# Nanobody variants against a Synechococcus KTSC domain-containing protein

Target, a KTSC domain-containing protein from unclassified Synechococcus: MLMSFVTVSTASSCAESVLVDPDTGVAAVAFKEGMSYLYKNVSLQSIQTLLKQSHGSVDGWVNDNLRQPSVSCTLLCKGRSC

Starting nanobody, numbered sequentially along the chain: QVQLVESGGGLVQAGGSLRLSCAASGRTGSILLMGWFRQAPGKERDIVAAIVIQGPDEYYADSVKGRFTISRDNAKNTVYLQMNSLKPEDTAVYYCNALVLAGGRFRFADSWGQGTQVTVSS

The two are predicted to dock like this:
Amino acid sequence: MLMSFVTVSTASSCAESVLVDPDTGVAAVAFKEGMSYLYKNVSLQSIQTLLKQSHGSVDGWVNDNLRQPSVSCTLLCKGRSC
Amino acid sequence: QVQLVESGGGLVQAGGSLRLSCAASGRTGSILLMGWFRQAPGKERDIVAAIVIQGPDEYYADSVKGRFTISRDNAKNTVYLQMNSLKPEDTAVYYCNALVLAGGRFRFADSWGQGTQVTVSS
């Protein structure tokens, strides 16, 4: 497949759009308040867990797995469109 | 919308080098990152390298790490792939794509271009 990014369609109170790449450990999150970020070194296991859940909390997953010291974070956009 | 045009491919001997270009036009201000992909006959298209447009982050597939370098010229809306130490297994059509943010949602460009052929002879 071309790009490994997978759209996460589970409802979230904080995020409008979430993409994850289970092959590379990368996630992109566009938050509803208008900031979007790219995260690297995300646990591959945590990504697979997110993709397998049908009713889990995306907000909890973001807080638990993207706010880790080993996960790097880069600002992508300060708005809903750059 | 964003249009992407690949160029710079060709025939080169193993151990040689090529530089690919991906020129973006249209609503290029919405581009967050650009990536290079390649597809050999009968194979799926795989990511090769990607770069964040407004930051330092780069990604490389393990098979090209240390040999390929992605770079950007934001004034020209162009991303480059410098390919060194080329091997016959790098033979493929190379494509670029871009991740955009519009209305709070991530999208890739909807269509792939024609790509640019890279052929590495032994």

Every structure and binding outcome here is computed, and none is measured.

## CDR2 and CDR1

The first variant is Y59E in the binder's CDR2, where the tyrosine rests against target T24. Binding after Y59E is predicted to be stronger. The glutamate forms a salt bridge with target K40, and binder R105 gains a hydrogen bond to the backbone of target E16. The new charge pairing probably explains the gain, and this variant becomes the parent sequence.

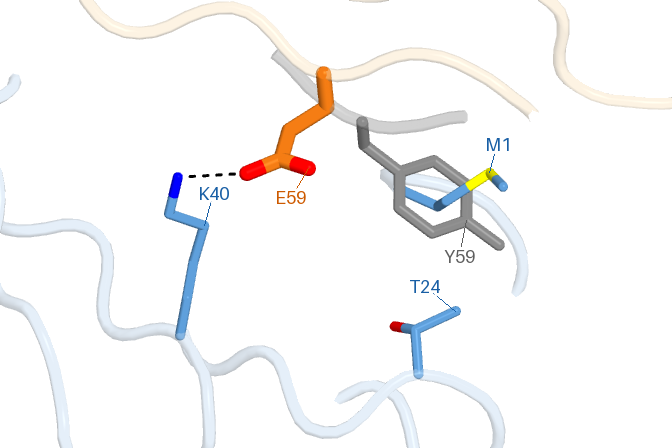
Y59E with target M1, T24 and K40, showing the old side chain in gray, the new one in orange and target residues in blue. Here and below, any dashes link polar atoms that lie close in one sampled model; the discussion ignores those that don't recur across predictions.

L33S changes a CDR1 leucine that only grazes target L76. If L33S is made, binding is likely to be poorer. The complex can no longer be modelled reliably, so there are no new contacts to interpret. A small polar side chain may underfill a hydrophobic space or give the loop less support. L33 stays.

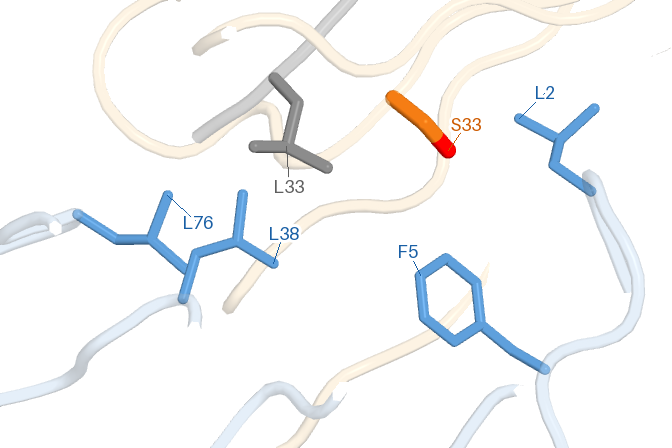
L33S with target L2, F5, L38 and L76.

G29E adds an acidic side chain to CDR1, where the glycine has marginal contact with target C82. The predicted association is on par with that of the parent sequence. The glutamate is just as peripheral and presumably points toward solvent. It is not carried forward.

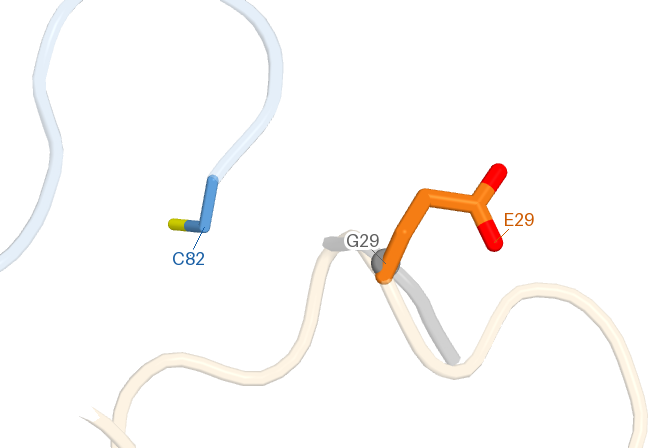
G29E with target C82.

L32I alters a CDR1 leucine that lies against target L76, C77 and C82. Computed binding after L32I is about the same. Isoleucine keeps L76 and C82 but loses C77. Elsewhere, binder G103 gains backbone hydrogen bonds to target R80 and S81, while binder R105 and F106 give up some contacts. Either aliphatic shape seems acceptable here, and L32 is retained.

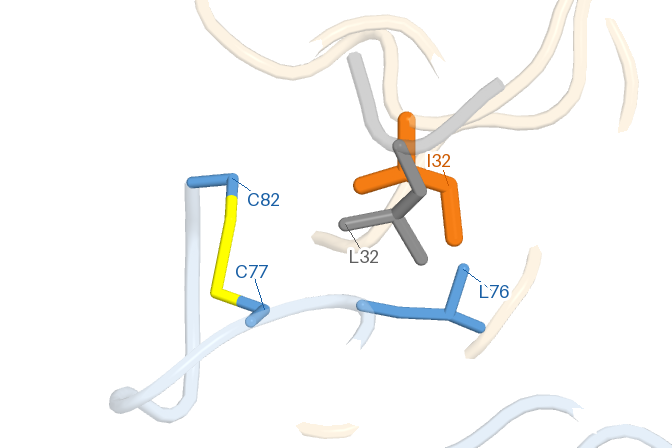
L32I with target L76, C77 and C82.

## CDR3 and the target's strands

R105G and F106Y come together in CDR3. Binder R105 touches target S17 and hydrogen-bonds to the E16 backbone. Binder F106 makes a backbone hydrogen bond to S17 and nestles among target S17, L19, A28, V29, A30, S36 and L76. With both mutations, binding is likely to be far poorer, and no dependable pose emerges. Glycine could loosen the loop, or the tyrosine hydroxyl could crowd a largely nonpolar pocket; this variant cannot separate the two. Both are dropped.

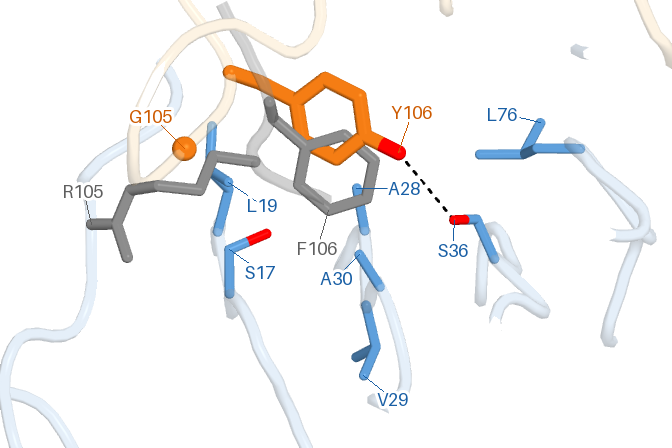
R105G and F106Y with target S17, L19, A28, V29, A30, S36 and L76.

The next variant pairs L32Y, at the contact with target L76, C77 and C82, with F106L in that same pocket. Its predicted association is strongly disfavored relative to the parent sequence, and the binder's placement becomes uncertain. Tyrosine may be too bulky at 32 and leucine may fill the pocket less well, but neither effect is isolated. The parent sequence stands.

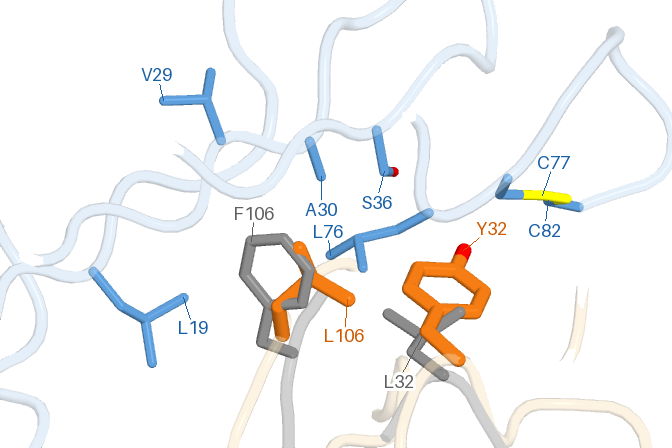
L32Y and F106L with target L19, V29, A30, S36, L76, C77 and C82.

L99W enlarges a CDR3 residue that brushes target F5 and L19. Binding after L99W is predicted to be much weaker. The model finds no convincing arrangement, perhaps because the indole needs more room than this site offers. Light contact need not mean spare space, and L99 stays.

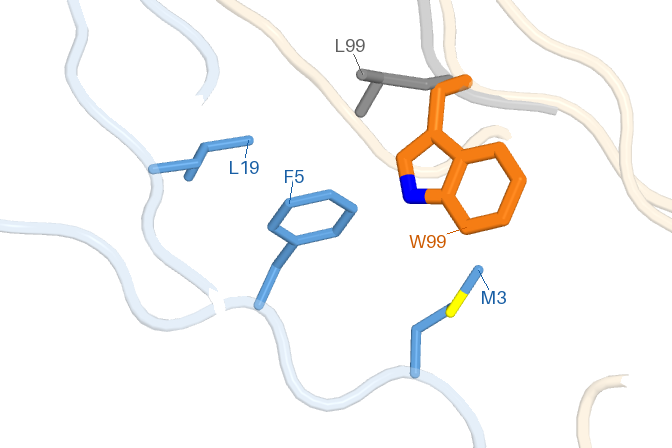
L99W with target M3, F5 and L19.

## CDR3 and the target's C-terminal loop

L101E puts a charge in place of a binder leucine that sits against target C77 and R80. If L101E is made, binding is likely to be far poorer. No trustworthy complex results, although a salt bridge with R80 might have seemed possible. The leucine probably supplies nonpolar contact that a carboxylate cannot replace, and it is kept.

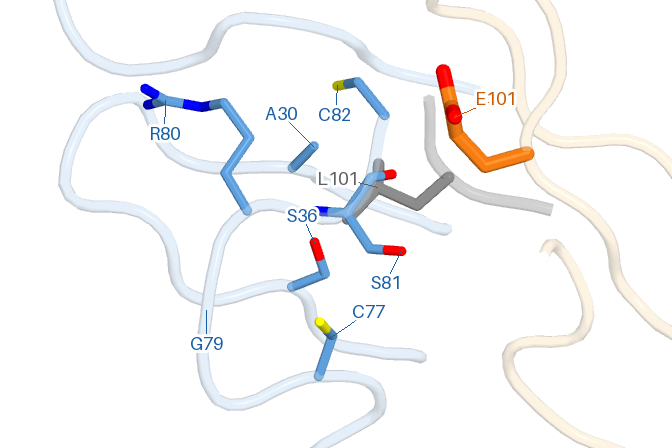
L101E with target A30, S36, C77, G79, R80, S81 and C82.

G103Y adds a ring to a binder residue whose backbone hydrogen-bonds to target R80. For this variant, the modelled association is on par with the parent sequence. Y103 makes backbone hydrogen bonds to R80 and S81, while binder R105 loses contact with target S17. The position appears to work through its main chain, so the ring adds little. G103 remains.

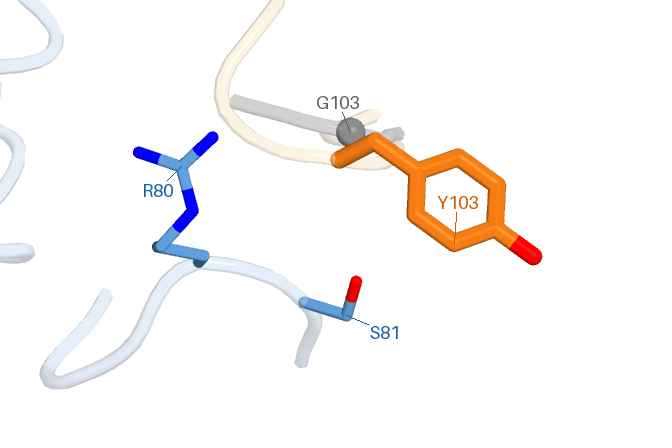
G103Y with target R80 and S81.

## CDR1, CDR2 and the target's N-terminus

L33I returns to the CDR1 leucine at the edge of target L76. Binding after L33I is predicted to be stronger. Isoleucine reaches target L2, although binder L32 loses target C77, binder V52 loses target L76, and binder D57 loses a hydrogen bond to target T74. That exchange does not clearly explain the gain. Taken with L33S, it suggests that the position needs hydrophobic bulk and prefers the β-branched shape. I33 joins E59 in the parent sequence.

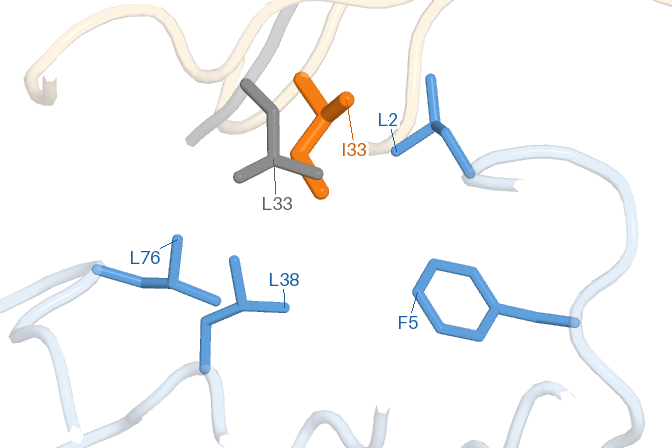
L33I with target L2, F5, L38 and L76.

E59R reverses the charge of the binder's glutamate, which in the current model only skims target M1, L2 and V26. With E59R, binding is likely to be poorer. Arginine contacts target L2 and binder L32 gains target C82, but binder R105 loses target S17. A positive charge may be unwelcome near target K40, though the E59 salt bridge is absent from this parent's model, which leaves the explanation tentative. E59 stays.

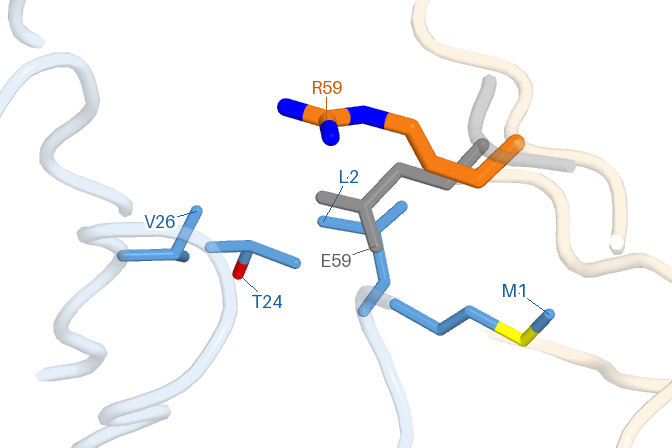
E59R with target M1, L2, T24 and V26.

## The pocket and the surrounding loops

R27F and F106W are made together. Binder R27, in CDR1, has no consistent target contact, while F106 occupies the pocket around target L19, A28 and A30. The predicted association is strongly disfavored relative to the parent sequence, with no well-defined binding mode. An oversized tryptophan is a plausible cause, but R27F could also disturb CDR1. Neither is kept.

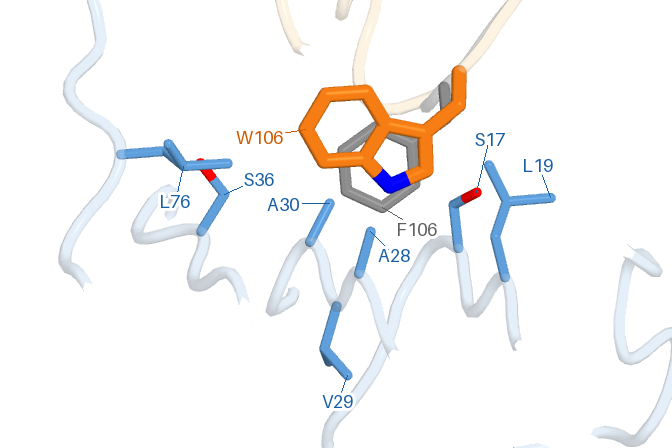
F106W with target S17, L19, A28, V29, A30, S36 and L76.

D57E lengthens a CDR2 aspartate that forms a salt bridge with target K40, and F106L accompanies it in the pocket. Computed binding after these mutations is weaker. E57 trades the salt bridge for contact and a hydrogen bond with target T74. L106 keeps the backbone bond to target S17 and most pocket contacts but loses S36, and binder R105 releases target E16. Either mutation could carry the cost, and both are dropped. Since leucine can occupy the pocket here, L32Y may have contributed to the earlier, larger loss, although that variant had a different parent.

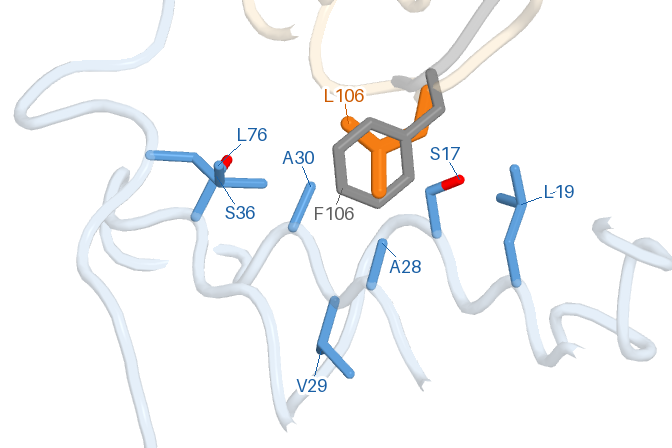
F106L with target S17, L19, A28, V29, A30, S36 and L76.

Q54M changes a CDR2 glutamine that makes no lasting contact with the target. If Q54M is made, binding is likely to be comparable. Methionine also stays clear of the target, and the only gain is a contact between binder F108 and target F5. The parent sequence is unchanged.

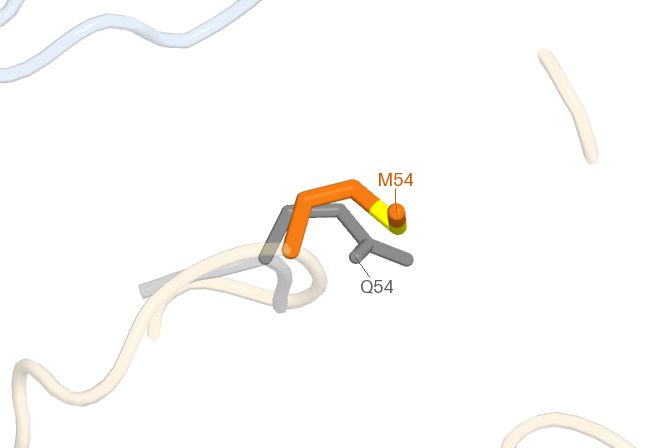
Q54M, with no target residue near enough to be drawn.

G35R replaces a binder glycine that lightly touches target M3, and L101F enlarges the leucine against target C77 and R80. For the binder carrying both, association is predicted to be heavily disfavored relative to the parent sequence. The model cannot place it with confidence. Both mutations add bulk and one adds charge, so either could obstruct the interface. Neither is carried forward.

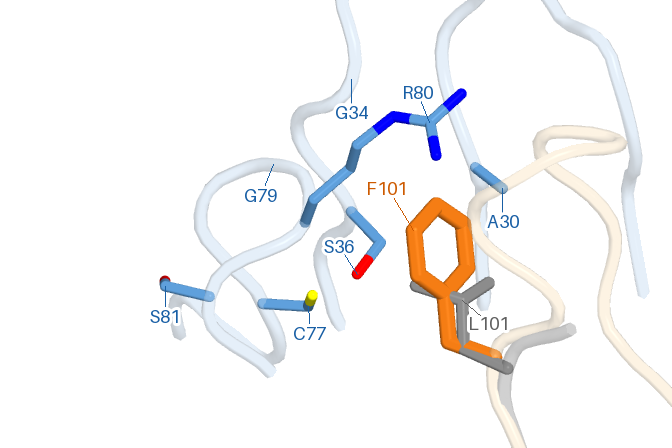
L101F with target A30, G34, S36, C77, G79, R80 and S81.

Q54M is now combined with G55T, at neighboring CDR2 positions that both lack stable target contacts. Binding after this pair is predicted to be stronger. T55 meets target T74 and hydrogen-bonds to the L75 backbone, and M54 now lies along target L75, L76, C77 and C82. Binder I33 gains target L38 and L76, and binder L32 regains C77, while binder I47 and F108 lose some contact with the target's N-terminus.

Because Q54M alone makes no clear predicted difference, the gain appears to need G55T. Threonine may anchor the loop so that methionine can engage, though G55T is not tested alone. Both enter the parent sequence.

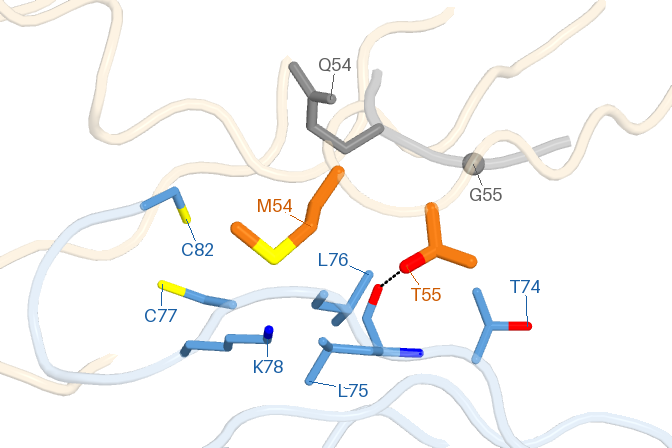
Q54M and G55T with target T74, L75, L76, C77, K78 and C82.

F106R, on its own, puts a charged side chain where the binder's ring fills the pocket. If F106R is made, binding is likely to be far poorer. The binder shifts: R106 moves to target E16 and G34 and hydrogen-bonds to the F31 backbone, while binder F108 takes over target S17, L19 and A28. Binder L32 and L101 both lose target C77. The pocket seems to reject the charge and recruit another ring at the expense of other contacts. F106 stays.

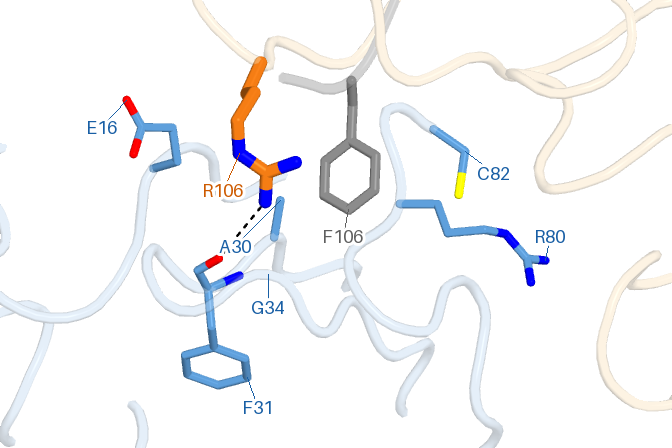
F106R with target E16, A30, F31, G34, R80 and C82, with the old binder superposed on the new pose.

F106V replaces the same ring with a small hydrophobic side chain. Its predicted association is strongly disfavored relative to the parent sequence. Valine preserves the backbone hydrogen bond to target S17 but rests only against L19, and binder L99 shifts from target L19 to F5. Hydrophobicity alone appears insufficient without the size to fill the pocket. F106 is retained.

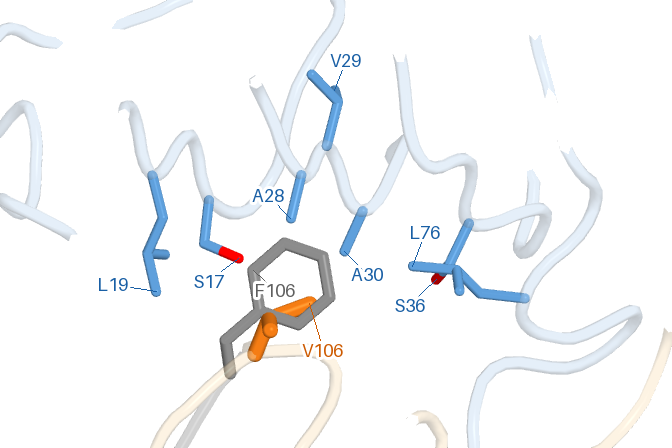
F106V with target S17, L19, A28, V29, A30, S36 and L76.

## What the target wants from a binder

The best design carries L33I, Q54M, G55T and Y59E: QVQLVESGGGLVQAGGSLRLSCAASGRTGSILIMGWFRQAPGKERDIVAAIVIMTPDEEYADSVKGRFTISRDNAKNTVYLQMNSLKPEDTAVYYCNALVLAGGRFRFADSWGQGTQVTVSS

Its predicted binding is far better than that of the starting nanobody, and its modelled interface is moderately confident.

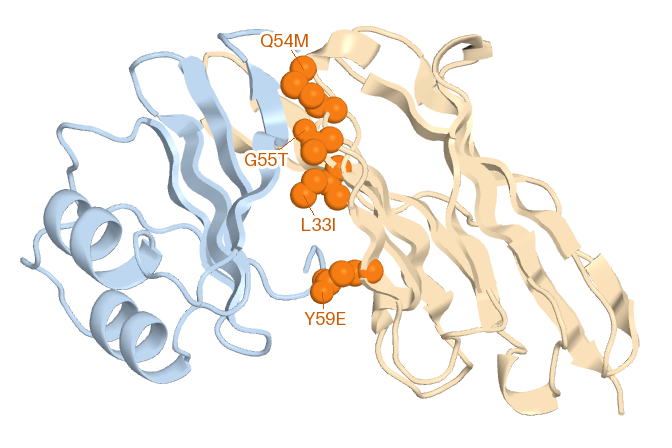
The whole final complex, with the target in pale blue, the binder in pale orange and side chains that differ from the start as orange spheres.

The predictions favor a phenylalanine at binder 106, filling the pocket formed by target S17, L19, A28, V29, A30, S36 and L76. Every variant that replaces it fares worse, although only arginine and valine are tested alone. Around it they favor medium-sized aliphatic residues: leucine or isoleucine at binder 32 against target L76, isoleucine at 33 against target L2, L38 and L76, leucine at 99 against target L19, and leucine at 101 against target C77 and R80.

In CDR2, the predictions favor M54 together with T55 along target T74 to C77, and acidic residues at 57 and 59, which both form salt bridges with target K40 in the best design. Binder positions 29 and 103 tolerate the larger side chains tried, without clear benefit. The choices to avoid, by these predictions, are a charged or undersized residue at 106, tryptophan at 99, glutamate at 101, serine at 33 and arginine at 59.